The target is pollen allergen Phl p 11 from Phleum pratense.

Target sequence: DKGPGFVVTGRVYCDPCRAGFETNVSHNVQGATVAVDCRPFNGGESKLKAEATTDGLGWYKIEIDQDHQEEICEVVLAKSPDTTCSEIEEFRDRARVPLTSNNGIKQQGIRYANPIAFFRKEPLKECGGILQAYDLRDAPETP

Starting binder: MIELRIFKNRLLVLDVDEEGRTRPLGIVPIEEETTEEDIRRAARENIRKLREEGIEVTFAGGESLEAVIDYVVEQFAELRRRRR

Predicted complex (target, then binder):
Amino acid sequence: DKGPGFVVTGRVYCDPCRAGFETNVSHNVQGATVAVDCRPFNGGESKLKAEATTDGLGWYKIEIDQDHQEEICEVVLAKSPDTTCSEIEEFRDRARVPLTSNNGIKQQGIRYANPIAFFRKEPLKECGGILQAYDLRDAPETP
Amino acid sequence: MIELRIFKNRLLVLDVDEEGRTRPLGIVPIEEETTEEDIRRAARENIRKLREEGIEVTFAGGESLEAVIDYVVEQFAELRRRRR
């Protein structure tokens, strides 16, 4: 079958240690809502183009059937189904995805976006040791 | 695949594998005196080092290094404006 112009795919995980990357205590976030927002290059309001939810491995697929030349498009976290891991860090809740065709109209294309994450409000107790292994010195609890 | 990302007071240089799992390759501290140019320089230096080590550097969506750096710097600048 004929596919859309682009298929945006990426992964959503829970980062319970607020490490900024996946650790051995991270997990997939199934059922998270993500959205593709695009805004004009010269500024202006972002507009929602599509939404999707993540599967059991934390992956989403969003079909985009339009070419978004001269727009900046991002995949943005919208909603976590996991109340224990639903914190969003502004500007860290999104990943840029180029939704323009360099090879002409209607070319099939998969556009991978970098992984994005929800966070726990308070890190897990074991996070101190995990972060220390990476030589990260953020305090896991109050000093 | 390589990801550049600002998180907290750090510039992260991450490896993203085929399963979408991230691992740190470099962590660059961001200080109060750090400027946008410092972020650009640190990003370029880390990418240069990865290439010298024989690591293939590609970015999500086929974006260029400059496009990735511009995006990261925009986020850094916005966070700094809000903190002032």

All structures and binding outcomes here come from computation, not experiment.

Q: In the starting binder, the first baseline, Glu63 forms a salt bridge with target Arg96 and touches Pro98, Tyr71 hydrogen-bonds to target Glu74 and lies against Arg96, and Gly62 has no steady contact. What does Gly62Asn/Glu63Ile/Tyr71Phe do?

A: The mutant ranks about level, so the baseline stays. Loop residues Asn62 and Ile63 only graze the target, while helical Phe71 still meets target Arg96. The lost salt bridge and hydrogen bond may contribute little.

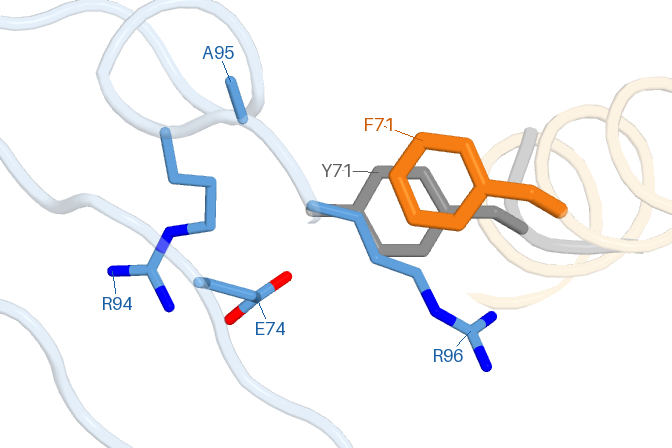
Tyr71Phe near target Glu74 and Arg96, with the old side chain gray, the new one orange and target residues blue. In every panel, a dashed line is a polar contact in that particular model; the text goes by what most predictions agree on, which may be fewer bonds.

Q: In the binder's third strand, Gly20 hydrogen-bonds to target Arg11, and Thr22 touches target Phe21 and Pro115 while bonding to the Glu22 backbone. Binder Asn9 has no steady partner. How does Asn9Tyr/Gly20Phe/Thr22His fare?

A: Predicted binding is essentially unchanged, and the baseline stands. Phe20 meets target Arg11, Glu22 and Pro115, while His22 contacts target Glu22, Thr23, Asn24 and Tyr134. New contacts may simply offset lost ones.

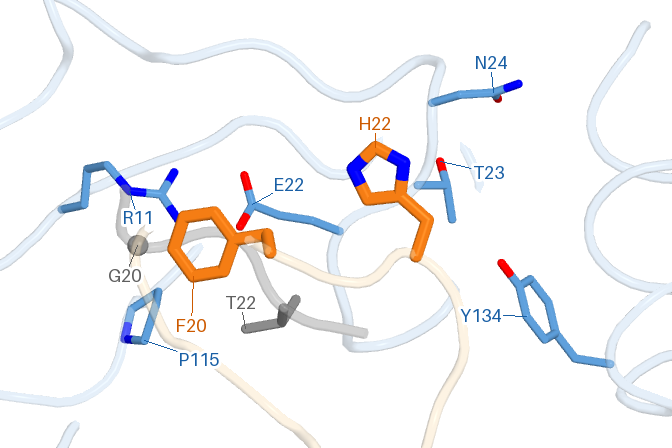
Thr22His and Gly20Phe near target Arg11, Glu22 and Pro115, with the old binder overlaid on the new pose.

Q: In the binder's first strand, Arg5 lies against target Arg92 and bonds to the Pro115 backbone, while Ile6 has no steady contact. Binder Thr22 rests on target Phe21 and Pro115. What follows from Arg5Asn/Ile6Arg/Thr22Arg?

A: A large predicted loss rules it out. No reliable pose emerges, so contacts cannot explain why.

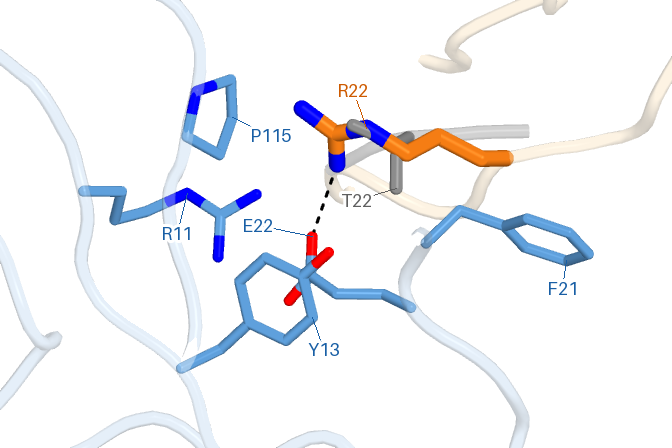
Thr22Arg with target Arg11, Phe21, Glu22 and Pro115.

Q: What about Ile6Arg/Thr22Arg/Tyr71Phe, which leaves binder Arg5 alone and removes the hydroxyl that bonds to target Glu74?

A: It is expected to be a far weaker binder, again lacks a reliable pose, and is dropped. The two shared arginines are the likely cause. Arg22 may be too long and charged for threonine's site, but neither substitution is tested alone.

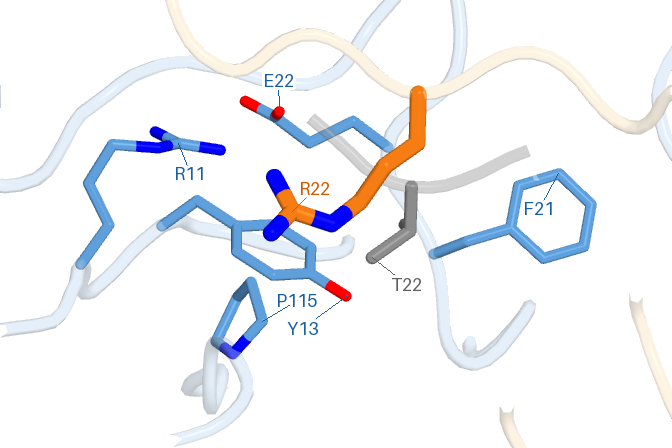
Thr22Arg with target Tyr13, Phe21, Glu22 and Pro115.

Q: Phe7, in the binder's first strand, touches target Arg18, Ala19, Gly20, Arg92 and Phe119. Binder loop residues Asn9 and Glu31 lack steady contacts. How does Phe7His/Asn9Gly/Glu31Lys compare?

A: It ranks higher and becomes the baseline. His7 still touches target Phe119 and adds hydrogen bonds to the Arg18 and Gly20 backbone. Gly9 brushes the target's C-terminal tail, and Lys31 has no partner. A ring that both packs and hydrogen-bonds plausibly suits this target loop, though the three substitutions are not separated.

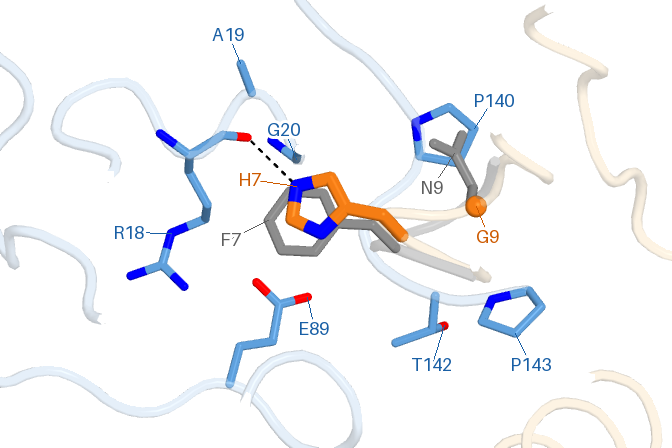
Phe7His and Asn9Gly with target Arg18, Gly20, Pro140 and Thr142.

Q: Binder His7 now bonds to that backbone. In a binder loop, Ala60 touches target Ala113, and Gly61 shares a backbone hydrogen bond with target Tyr112. What does His7Phe/Ala60Ser/Gly61Trp do?

A: The mutant is a poorer predicted binder and is set aside. Phe7 packs without histidine's hydrogen bonds, Ser60 bonds to target Asn114, and Trp61 spreads over target Val97, Pro98, Ile105, Gln107 and Arg111. The lost bonds, tryptophan's bulk or both may outweigh the added packing.

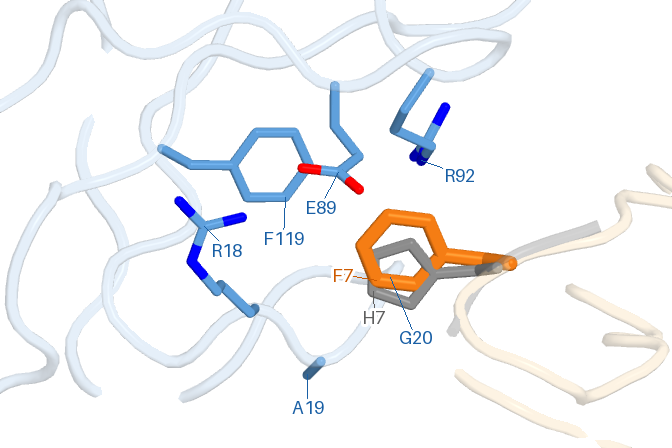
His7Phe with target Arg18, Gly20, Arg92 and Phe119.

Q: What happens with Gly61Asn alone, at the glycine paired with target Tyr112?

A: The ranking hardly moves, and the baseline stays. Asn61 bonds to the target Tyr112 backbone and touches Pro98 and Arg111. Binder Ala60, Glu63 and Gln75 lose contacts, perhaps cancelling any benefit.

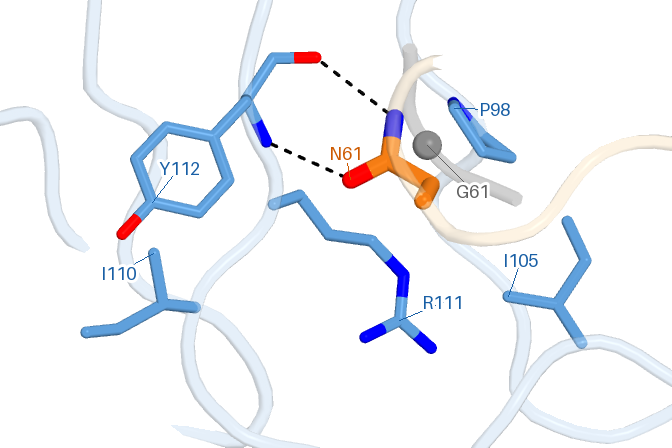
Gly61Asn with target Pro98, Arg111 and Tyr112.

Q: Leu79, in the binder's second helix, rests against target Phe91 and Pro143. How does Leu79Ile fare?

A: It is computed to be roughly neutral and is not kept. Ile79 touches the same residues, suggesting that branching matters little here.

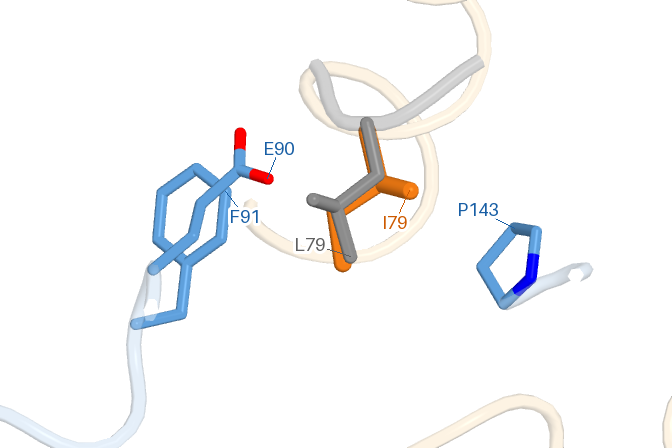
Leu79Ile with target Glu90, Phe91 and Pro143.

Q: In the binder's loops, Lys8 grazes the target's Arg18, Glu89 and tail, Glu33 has no steady contact, and Gly61 pairs with target Tyr112. What does Lys8Arg/Glu33Ser/Gly61Asn bring?

A: A slight predicted gain makes this the baseline. Arg8 forms a salt bridge with target Glu89 and lies against Arg18 despite their like charges. Asn61 meets target Pro98, Arg111 and Tyr112, while Ser33 has no partner. Since Gly61Asn alone is neutral, the salt bridge is a plausible contributor.

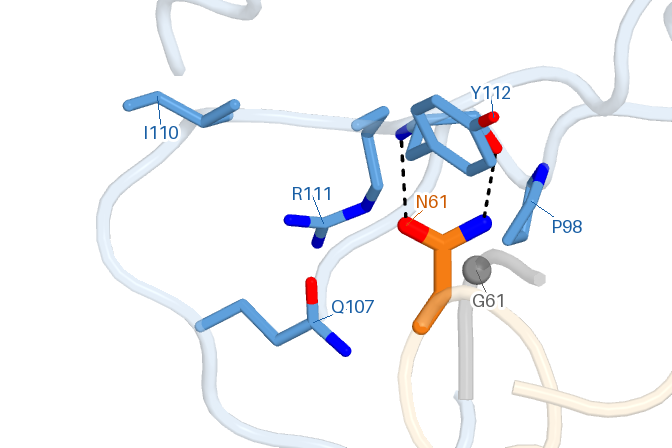
Gly61Asn with target Pro98, Gln107, Arg111 and Tyr112.

Q: Val16, in the binder's second strand, touches target Pro115, while binder Pro29 and Glu45 lack steady contacts. Where does Val16His/Pro29Gln/Glu45Ile rank?

A: It ranks lower, so the baseline holds. His16 bonds to target Tyr112, Gln29 reaches target Asp138, and Ile45 meets target Glu141. Binder Arg5 changes partners, and Glu63 loses its salt bridge with target Arg96. These mixed changes give no clear explanation.

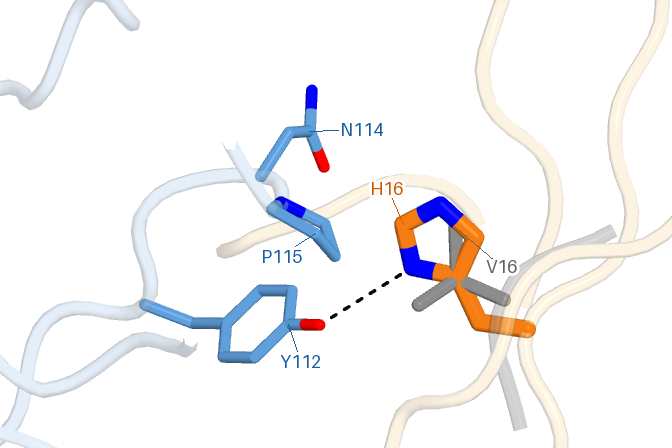
Val16His with target Tyr112, Asn114 and Pro115.

Q: Binder His7 bonds to target Arg18 and Gly20 and touches Ala19 and Phe119, whereas binder Gly62 has no steady partner. What is the effect of His7Ala/Gly62Trp?

A: The pair is computed to be unfavorable and is discarded. Ala7 only skims the target, Trp62 leans on target Arg96, and the pose shifts. Losing histidine's ring and hydrogen bonds probably hurts, though tryptophan may contribute.

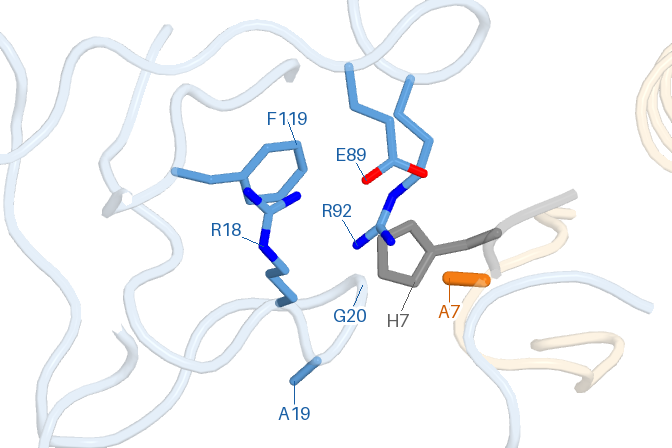
His7Ala with target Arg18, Ala19, Gly20 and Phe119.

Q: Binder Leu79 currently touches only target Phe91. How does Leu79Tyr compare?

A: This mutant is expected to be a stronger binder and becomes the baseline. Tyr79 keeps that contact, binder Ile6 and Arg82 join it on target Phe91, and binder Glu3 gains a salt bridge with target Arg92. Since isoleucine makes no clear difference, the larger aromatic ring probably fits against Phe91 better than either aliphatic side chain.

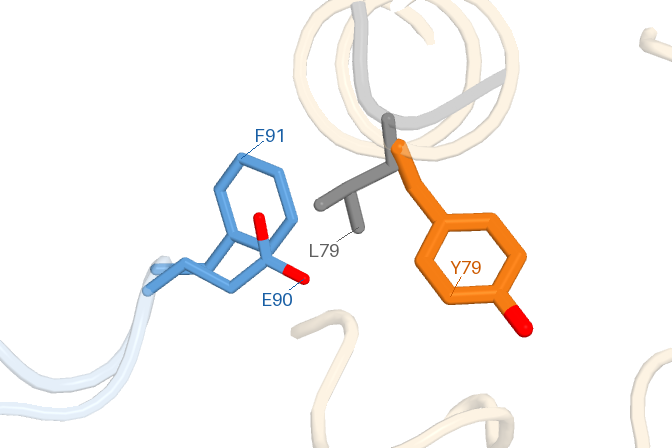
Leu79Tyr with target Glu90 and Phe91.

Q: Binder Arg5 lies against target Arg92, while Arg48, in the binder's first helix, has no steady contact. What does Arg5Leu/Arg48Ala do?

A: It gives a slightly better predicted binder and is carried forward. Leu5 rests on target Phe91 and Arg92, and Ala48 has no partner. Trading repulsion between two arginines for nonpolar packing is the likely reason, although Arg5Leu is not tested alone.

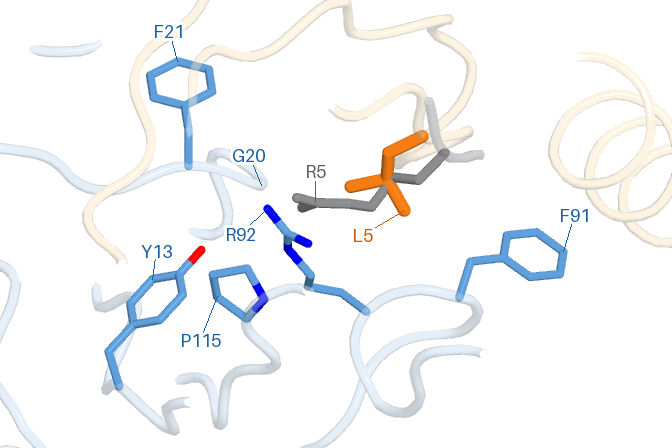
Arg5Leu with target Phe21, Phe91, Arg92 and Pro115.

Q: Binder Arg10 grazes target Asp135, Ala139 and Thr142, binder Pro29 touches target Pro140, and binder Asn61 meets target Pro98, Arg111 and Tyr112. How does Arg10Leu/Pro29Lys/Asn61Tyr fare?

A: The result is a predicted loss, leaving the baseline in place. Leu10 has no steady contact, Lys29 engages the target's tail, and Tyr61 covers the patch that Trp61 reaches. Binder Arg8 loses its salt bridge with target Glu89. That loss, or a bulky ring at binder position 61, may be responsible.

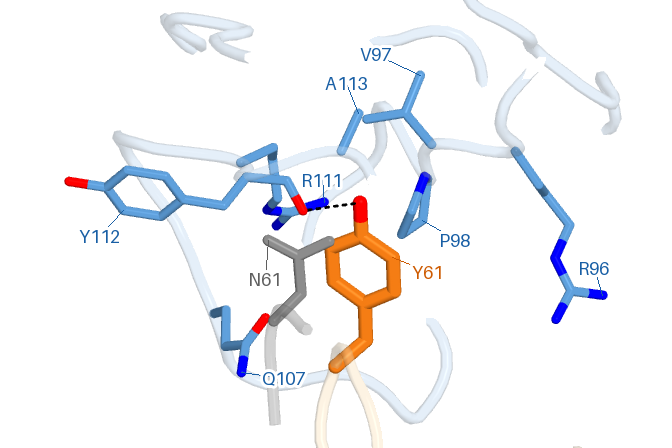
Asn61Tyr with target Val97, Pro98, Gln107 and Arg111.

The best design carries Arg5Leu/Phe7His/Lys8Arg/Asn9Gly/Glu31Lys/Glu33Ser/Arg48Ala/Gly61Asn/Leu79Tyr. It ranks far higher than the start, with a confidently predicted interface.

Final binder: MIELLIHRGRLLVLDVDEEGRTRPLGIVPIKESTTEEDIRRAARENIAKLREEGIEVTFANGESLEAVIDYVVEQFAEYRRRRR

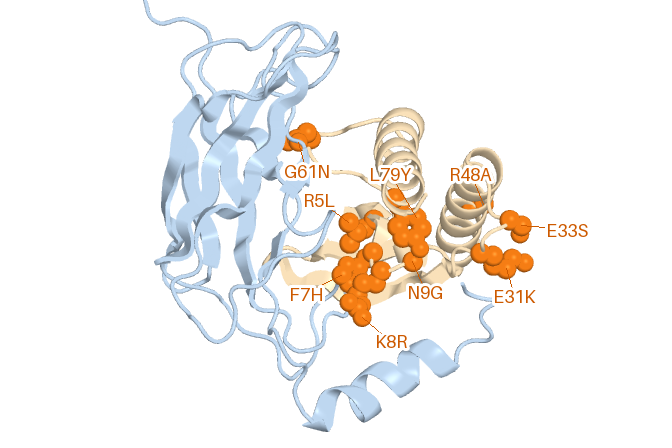
The final complex, with the target pale blue, the binder pale orange and side chains that differ from the start as orange spheres.

The predictions favor a binder that surrounds target Phe91 with nonpolar and aromatic side chains: Leu5, Ile6 and especially Tyr79, the only substitution to give a predicted gain alone. They also favor His7, which hydrogen-bonds to the backbone of target Arg18 and Gly20. Complementary charges border this patch, with binder Arg8 facing target Glu89, binder Arg82 and Arg83 facing target Glu90, and binder Glu3 facing target Arg92. Modest, uncharged binder residues (Leu14, Val16, Thr22 and Pro24) cover target Phe21 and Pro115, and glycine or asparagine at binder position 61 bonds to the target Tyr112 backbone.

The predictions disfavor arginines at binder positions 6 and 22 together and, less certainly, replacing His7 or placing a large ring at position 61. All these warnings come from combined substitutions. Extra contacts alone, including those to the target's tail, do not ensure a predicted gain.